The target is a DUF4240 domain-containing protein from Bacillales. Its site combines a helical patch of aromatic side chains with charged residues and flanking loops.

Target sequence: MNKQLFKSLDNSKLGWACMSPIMEPLRGKDPILKSQVYSELTPSQQDLFMFYAYYNHAKHSLAEYYWWTAYYLAQPKIWTEIKLRLRNFGDENIVGLLEETEEVLQKWSHPRSMESFDVSVNDLENDSLLRESLSPLYSHFQKITPFTLNQIGIYIRKHPEEFILVETQQQIKENVTNSDYPSS

The starting design is a 63-residue helical minibinder: MISFGGILEWVLEQLLKRGIPSSADEFYEFYVENPELRKKVPASEVKKLYEELKKKYPEYFKR

Backbone model:
Amino acid sequence: MNKQLFKSLDNSKLGWACMSPIMEPLRGKDPILKSQVYSELTPSQQDLFMFYAYYNHAKHSLAEYYWWTAYYLAQPKIWTEIKLRLRNFGDENIVGLLEETEEVLQKWSHPRSMESFDVSVNDLENDSLLRESLSPLYSHFQKITPFTLNQIGIYIRKHPEEFILVETQQQIKENVTNSDYPSS
Amino acid sequence: MISFGGILEWVLEQLLKRGIPSSADEFYEFYVENPELRKKVPASEVKKLYEELKKKYPEYFKR
């Protein structure tokens, strides 16, 4: 991202502009590769990585909010990291909301392990009480996440040194390409 | 498991566009990223789906 674009972007778009060159090539790829790339990020980049891994899916619909929250709930170490990293932006409202959502899923006995994970988007069509319990939480999520996106942008502008330069991002991208993609 | 019907062909077509996974774990990542597949196949059946794809279309999954 060039310096002129960095200065002109809305705060709410700056986080994804920083992270998309790293995260988009990793979609659907081997978990080992994702873990390798993640481990090479700065702590601040790791915060954004965890946030966008959740947000970019959960934002799409009530069904996706449900499925992805349940998916990460089944991975307790990851779920804990998502909540912890979100606190780093000073956004207690979104963390509180995720904890309310967690309480609803606990009432429905959603699993805390991938071995038991069998959640479906169809659950909301088949259980109106679950759907009615989650709908206001998703509406709240949509209402407050613009603030979270803005706070991320503000943080990046105050701490640009915590985010890898374009040249370093190209090196990470080259390593991803070389290690996993034999020439076809 | 007996059959996934026409789902196997549709899944293979999607994989041909994106790349054939090298492992069950990589196939699970494809499943996670595919909302239409998540509607059709429960998470507990994903391993079976992968094995059925390999059985029906071995020429694409040779390692």
């Amino acid at each position: 991202m060039n310096k002129q674009l960095f200065k002109s972007l809305d705060n709410s778009k700056l986080g994804w502009a920083c992270m998309s060159p790293i995260m988009e090539p990793l979609r659907g790829k081997d978990p080992i590769l994702k873990s390798q790339v993640y481990s090479e990020l700065t702590p601040s980049q790791q915060d954004l990585f965890m946030f966008y891994a959740y947000y970019n899916h959960a934002k799409h619909s009530l069904a996706e909010y449900y499925w992805w929250t349940a998916y990460y709930l089944a991975q307790p170490k990851i779920w804990t990291e998502i909540k912890l990293r979100l606190r780093n932006f000073g956004d207690e409202n979104i963390v509180g909301l995720l904890e309310e959502t967690e309480e609803v899923l606990q009432k429905w006995s959603h699993p805390r392990s991938m071995e038991s994970f069998d959640v479906s988007v169809n659950d909301l069509e088949n259980d109106s009480l679950l759907r009615e319990s989650l709908s206001p939480l998703y509406s709240h999520f949509q209402k407050i996440t613009p603030f979270t996106l803005n706070q991320i942008g503000i943080y990046i502008r105050k701490h640009p040194e915590e985010f890898i330069l374009v040249e370093t991002q190209q090196q990470i991208k080259e390593n991803v390409t070389n290690s996993d993609y034999p020439s076809s | 498991m007996i059959s996934f019907g026409g789902i196997l062909e549709w899944v293979l077509e999607q994989l041909l566009k994106r790349g054939i996974p090298s492992s069950a774990d990589e196939f699970y990542e494809f499943y996670v990223e595919n909302p239409e597949l998540r509607k059709k196949v429960p998470a507990s059946e994903v391993k079976k789906l992968y094995e059925e794809l390999k059985k029906k279309y071995p020429e694409y999954f040779k390692r």

All structures and outcomes described here are computed, and none has been measured.

The binder's second helix supplies most of the starting interface. Its V32 rests on the target's W67, W68 and Y71, while its E29 and E33 form salt bridges with the target's K34 and R27. From the third helix, binder R38 pairs with target E64, and from the fourth, binder A43 meets target F117. Each candidate is made from the best design so far, called the template, and compared with it.

Is it correct to say that E33A with K39E outperforms the template? No, it is predicted to bind far worse. In the template, binder E33 pairs with target R27 and hydrogen-bonds to H57, while binder K39 lies against target V121 and makes a backbone hydrogen bond with N122. Alanine removes a carboxylate, and glutamate reverses a charge. The candidate cannot be placed reliably on the target, and either mutation could be responsible.

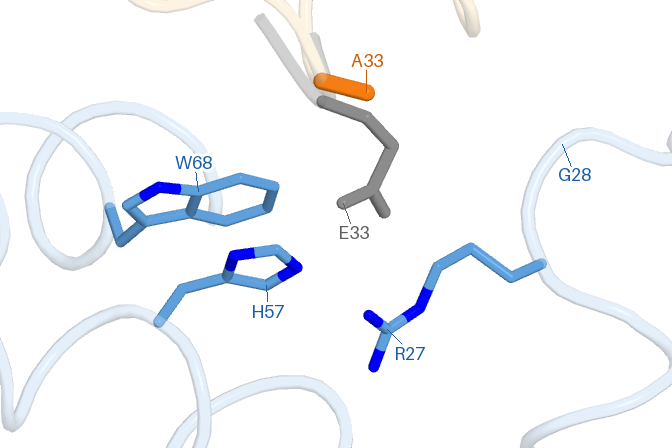
E33A is shown near target R27, H57 and W68, with the old side chain gray, the new one orange and target residues blue. Each close-up shows one of several predicted models, with close polar atoms joined by dashes; a bond that most other predictions lack is treated as absent in the text.

Would E29W with K39I be preferred for engaging the target? No, the prediction strongly favors the template. Binder E29 fits against target G28 and P31 and pairs with K34. Tryptophan is much larger and uncharged, so it plausibly suits that spot poorly. However, no dependable complex emerges, and the branched isoleucine replacing the lysine beside target V121 may also contribute.

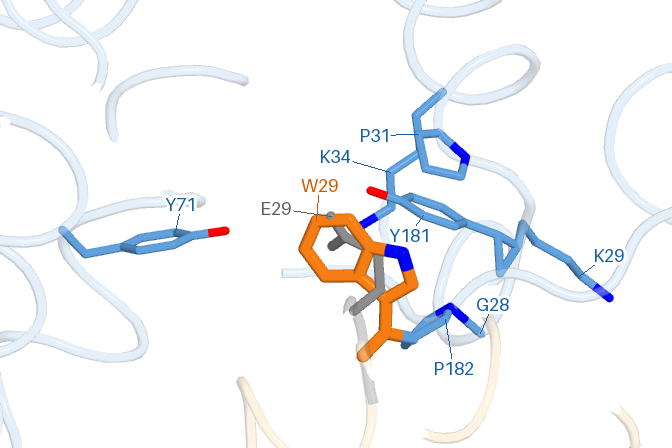
E29W is shown with target residues including G28, P31, K34 and Y71.

Do you agree that E26S with Y31F makes a better binder? The prediction disagrees: it binds worse. On the second helix, E26 only grazes target G28, K29 and D30, whereas serine hydrogen-bonds to the D30 backbone. Binder Y31 hardly reaches target W67, whereas phenylalanine packs against it. These apparent gains do not explain the decline.

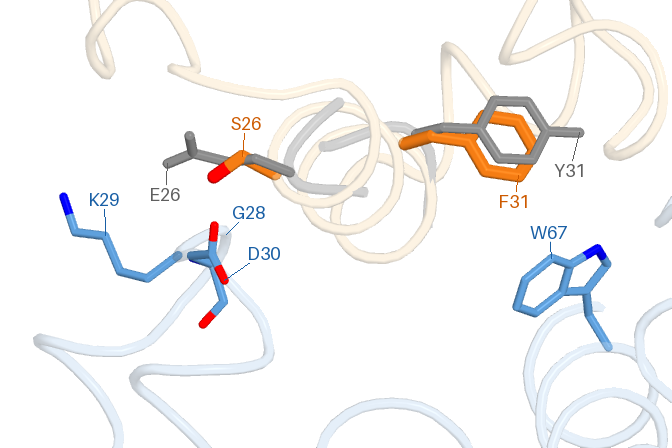
E26S and Y31F appear with target G28, K29, D30 and W67.

Does R38M with A43K outperform the template? No, its predicted binding is far weaker, with no trustworthy placement. Binder R38 both pairs with target E64 and lies against W67, and methionine could offer only the packing. Lysine also puts a long, charged chain where the small A43 meets target F117. The two effects cannot be separated here.

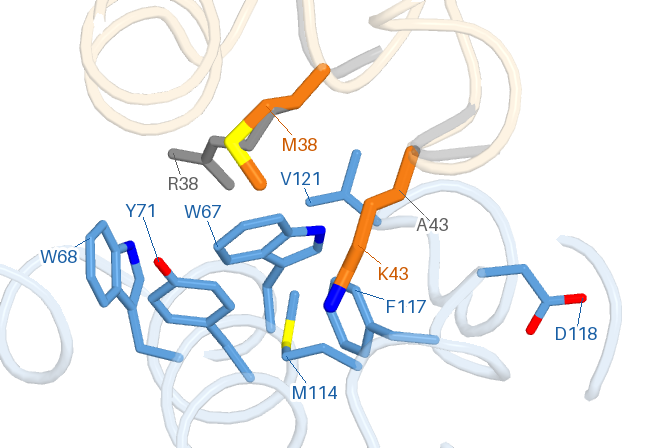
R38M and A43K are laid onto the template's pose near target W67, F117, D118 and V121.

Would Y28F with R38I be the preferred binder? No, the template is expected to bind far better. Binder Y28, on the second helix, touches target M114, and phenylalanine keeps its ring while dropping the hydroxyl. Isoleucine at 38 cannot form the salt bridge to target E64. That seems the harsher change, but the pair does not prove it, and the new contacts are uncertain.

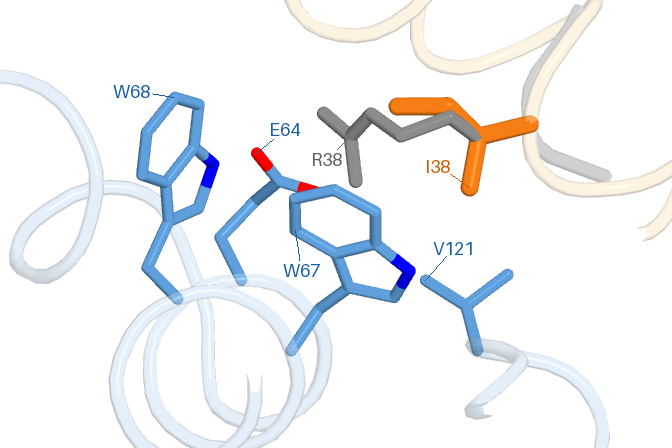
R38I is overlaid on the template's pose beside target E64, W67, W68 and V121.

Does the claim that D25T with E26A improves binding hold? No, this candidate is modelled as worse. Binder D25, on the second helix, rests on target P31, and E26 brushes the loop just before that proline. Neither replacement keeps a steady contact. Even these light touches, or the negative charges that come with them, may therefore be useful.

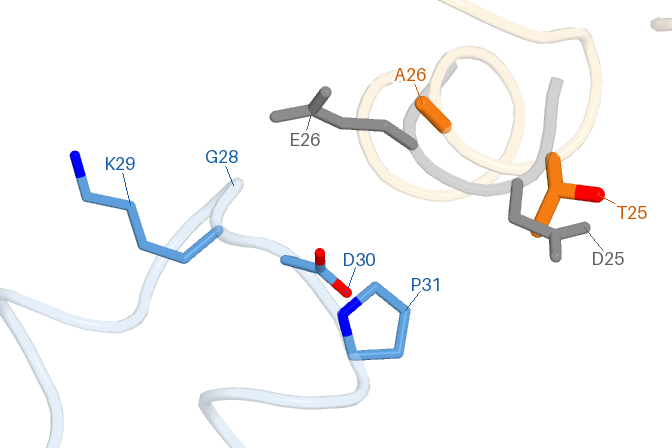
D25T and E26A are drawn with target G28, K29, D30 and P31.

Is it fair to say that E33L with R38H beats the template? No, it falls far behind in predicted binding. Leucine cannot reproduce the polar bonds from binder E33 to target R27 and H57. Histidine, shorter than arginine and mostly neutral, is an unlikely partner for target E64. Giving up both salt bridges could explain why no convincing bound arrangement appears.

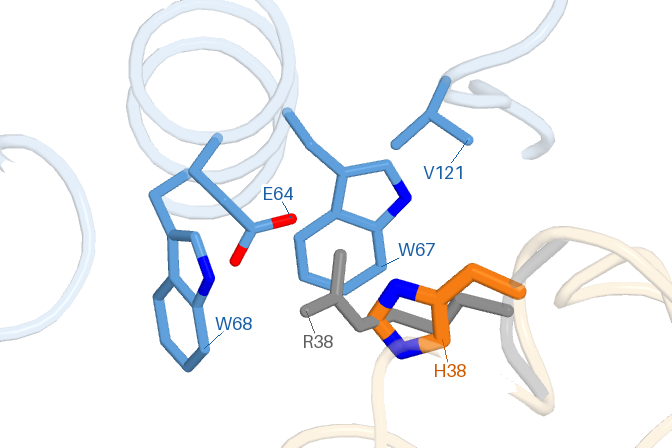
R38H is superimposed on the template's pose with target E64, W67, W68 and V121.

Would D25S with E29Q be chosen over the template? No, the template binds far better in the prediction. Both original binder residues touch target P31, and E29 also pairs with K34. The replacements stay polar but lose their charges, which suggests that polarity alone is not enough here. Without a reliable complex, their individual effects are unknown.

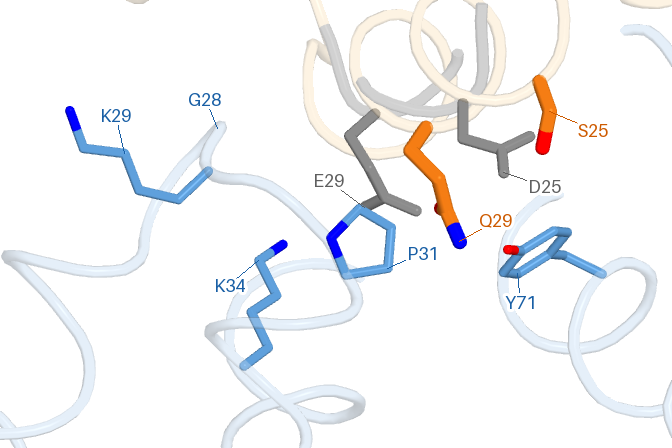
D25S and E29Q appear near target G28, K29, P31, K34 and Y71.

Do you agree that V32W makes a better binder? The computed answer is no: it is far worse and has no well-defined position on the target. Binder V32 already touches target W67, W68 and Y71. Adding another aromatic ring may look attractive, but there is probably too little room for it between the helix and this patch.

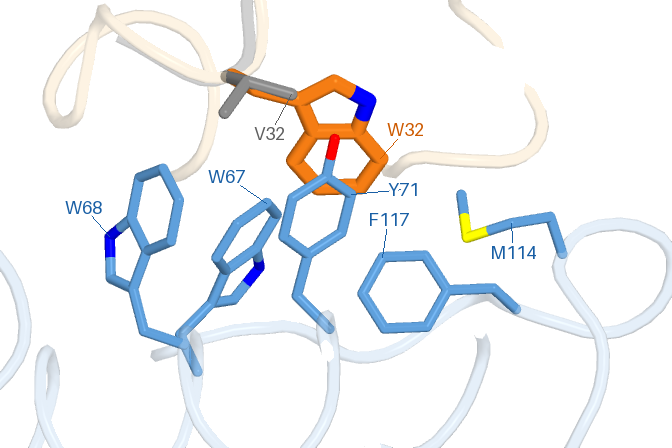
V32W is laid onto the template's pose among target W67, W68, Y71, M114 and F117.

Does E33D with R38S outperform the template? No, it is predicted to underperform by a wide margin. Aspartate keeps the charge of binder E33 but has less reach toward target R27 and H57. Serine has neither the charge that R38 offers target E64 nor the length it lays against W67. Either loss could matter, and the candidate's own contacts remain unresolved.

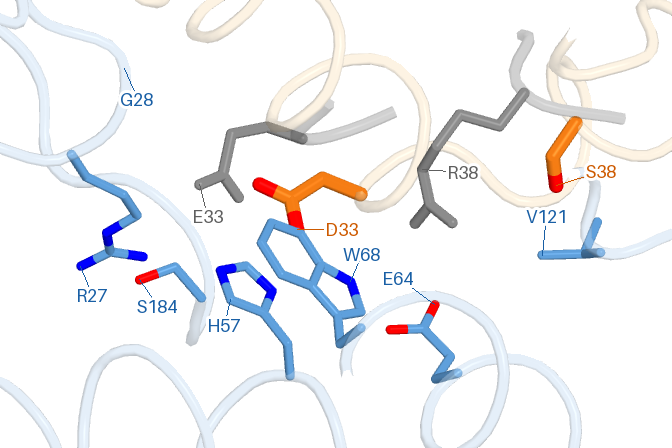
E33D and R38S are shown with target residues including R27, H57, E64 and W68.

Would R38Q alone be preferred for engaging the target? No, the template is computed to bind far better, and the candidate finds no reliable fit. Glutamine is fairly long and can hydrogen-bond, but it cannot form a salt bridge with target E64. This single mutation shows that the arginine matters, probably through its charge together with its packing against target W67.

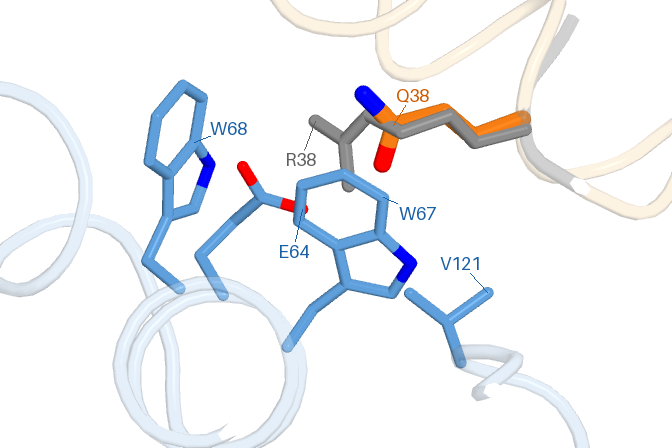
R38Q is overlaid on the template's pose near target E64, W67, W68 and V121.

Does the claim that R18E with Y28F improves binding hold? Yes, this candidate is predicted to bind better, and both mutations are carried into the new template. Binder F28 keeps the contact with target M114 and adds Y71, perhaps because a ring without a hydroxyl settles more easily among nonpolar neighbors. On the first helix, R18 has no steady contact, whereas E18 just reaches the oppositely charged target K29. Elsewhere, binder E33 gains packing against target H57, and binder K39 loses it against V121. Neither mutation can take sole credit.

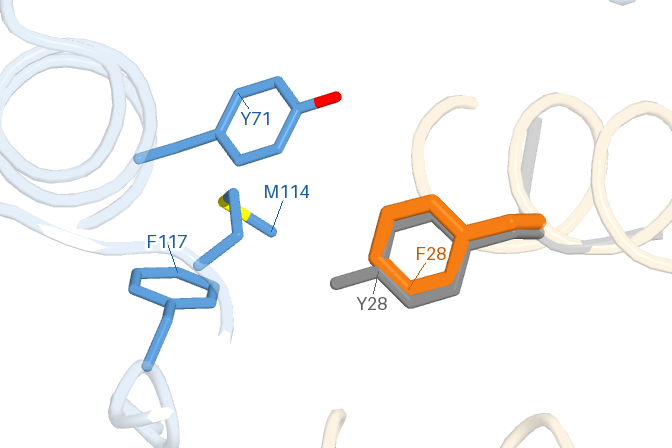
Y28F is shown with target Y71, M114 and F117.

Is it correct to say that E26Q with E29D outperforms this template? No, its modelled binding is weaker. Binder E26 now lies against target K29 and D30, while glutamine instead touches P31 and hydrogen-bonds to the G28 backbone. At binder position 29, aspartate loses the salt bridge and only skims target K29, P31 and K34, suggesting that the charge needs glutamate's reach. Binder E33 also loses its packing against H57, and added contacts with target V121 and D118 apparently do not compensate.

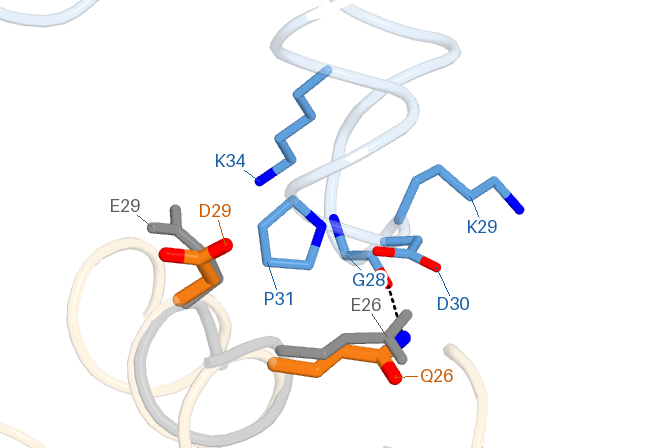
E26Q and E29D are drawn with target G28, K29, D30, P31 and K34.

Would R38H with A43R be the preferred binder? No, the prediction puts the template far ahead and gives the candidate no credible placement. Histidine again removes the arginine that pairs with target E64. Binder A43 sits against target F117 and makes a backbone hydrogen bond with D118, a close approach that a bulky arginine might also disturb.

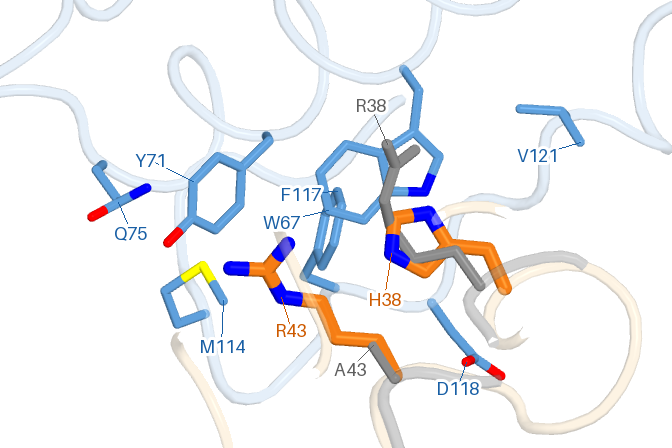
R38H and A43R are laid onto the template's pose near target W67, Y71, F117 and D118.

Do you agree that E29Q alone makes a better binder? The prediction disagrees: binding is worse. Glutamine keeps the packing against target G28 and P31, but the salt bridge to K34 becomes a hydrogen bond. Binder E33 also loses its hold on target H57, although binder K39 and S44 gain contacts with the loop around V121. Since glutamine nearly matches glutamate in shape, the missing charge is the likely cause.

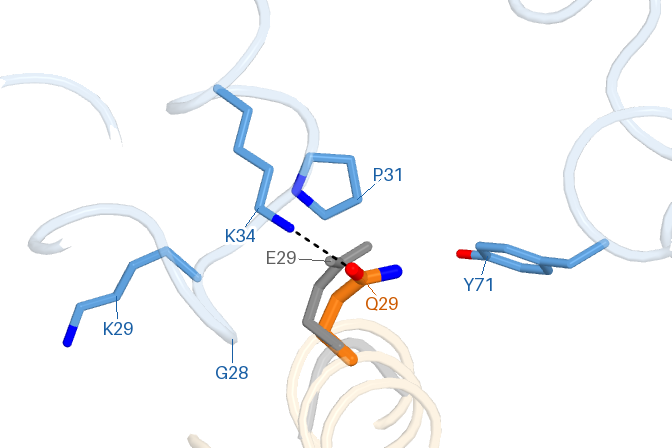
E29Q appears beside target G28, K29, P31, K34 and Y71.

Does E29Y with E33Y outperform the template? No, it is expected to bind far worse. These binder glutamates pair with target K34 and R27, respectively, and tyrosines replace both charges with large rings. Lost attraction and crowding are both plausible, but the modelled complex is too uncertain to distinguish them.

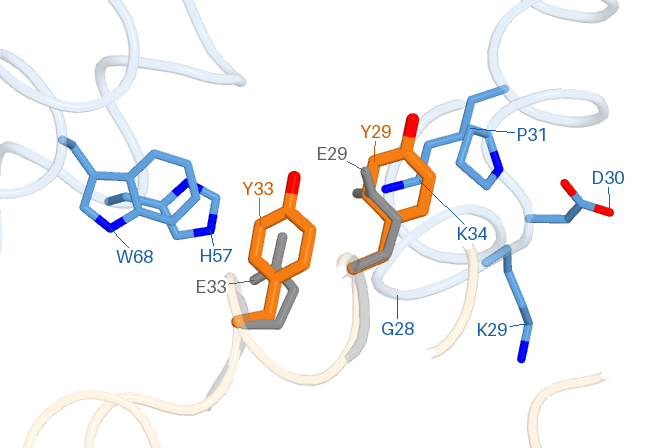
E29Y and E33Y are superimposed on the template's pose near target P31, K34, H57 and W68.

Would E26P with F30A be chosen over the template? No, its predicted binding is far poorer, with no settled position on the target. Binder E26 touches target K29 and D30, while F30 only grazes G28. Proline may distort the second helix, and losing phenylalanine may weaken the binder's own packing, so the damage could lie in the fold.

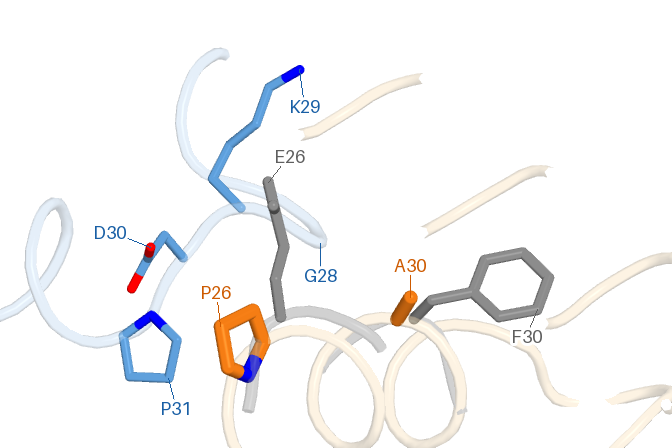
E26P and F30A are shown with target G28, K29, D30 and P31.

Does the claim that V32A improves binding hold? Yes, it is predicted to bind better, and it becomes the template. Alanine still touches target W67, W68 and Y71. Its neighbors on the binder gain contacts: F28 reaches target F117, E29 hydrogen-bonds to Y71, and E33 packs against W68. A smaller side chain probably lets the helix sit closer, which also fits the poor result with tryptophan.

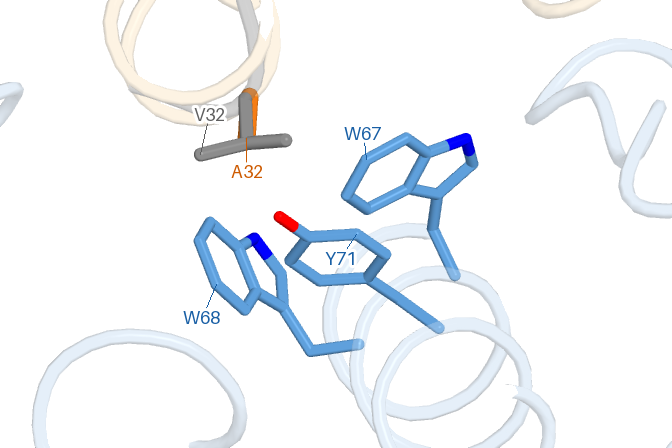
V32A is drawn with target W67, W68 and Y71.

The best design overall carries R18E, Y28F and V32A. It is predicted to bind far better than the starting design, and its interface is modelled with confidence.

Final sequence: MISFGGILEWVLEQLLKEGIPSSADEFFEFYAENPELRKKVPASEVKKLYEELKKKYPEYFKR

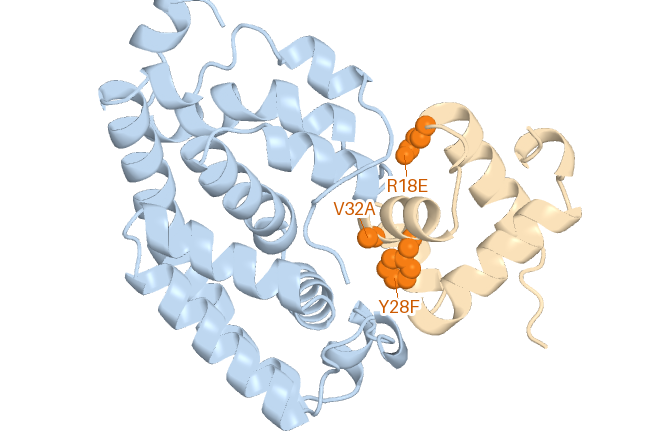
The whole final complex is shown with the target pale blue, the binder pale orange and the side chains that differ from the start as orange spheres.

For this target, the predictions favor a helix lying close against W67, W68 and Y71. Binder position 32 should be small, with alanine preferred to valine. Phenylalanine at 28 fits against target Y71, M114 and F117, and glutamate at 18 makes a backbone hydrogen bond with target K29, although their benefit is seen only as a pair.

Around that center, the predictions favor long, charged side chains: binder E29 for target K34, E33 for R27 and H57, and R38 for E64 and W67. Single mutations support E29 and R38, whereas the case for E33 rests on its contacts and on paired mutations. At the edges, the best design keeps D25 and E26 by the target's K29 to P31 stretch, and A43 and S44 by the loop bearing F117 and D118.

The predictions argue against neutralizing or shortening the salt-bridging residues and against bulk at 32. More tentatively, they disfavor long side chains at 43 and changes that could unsettle the second helix.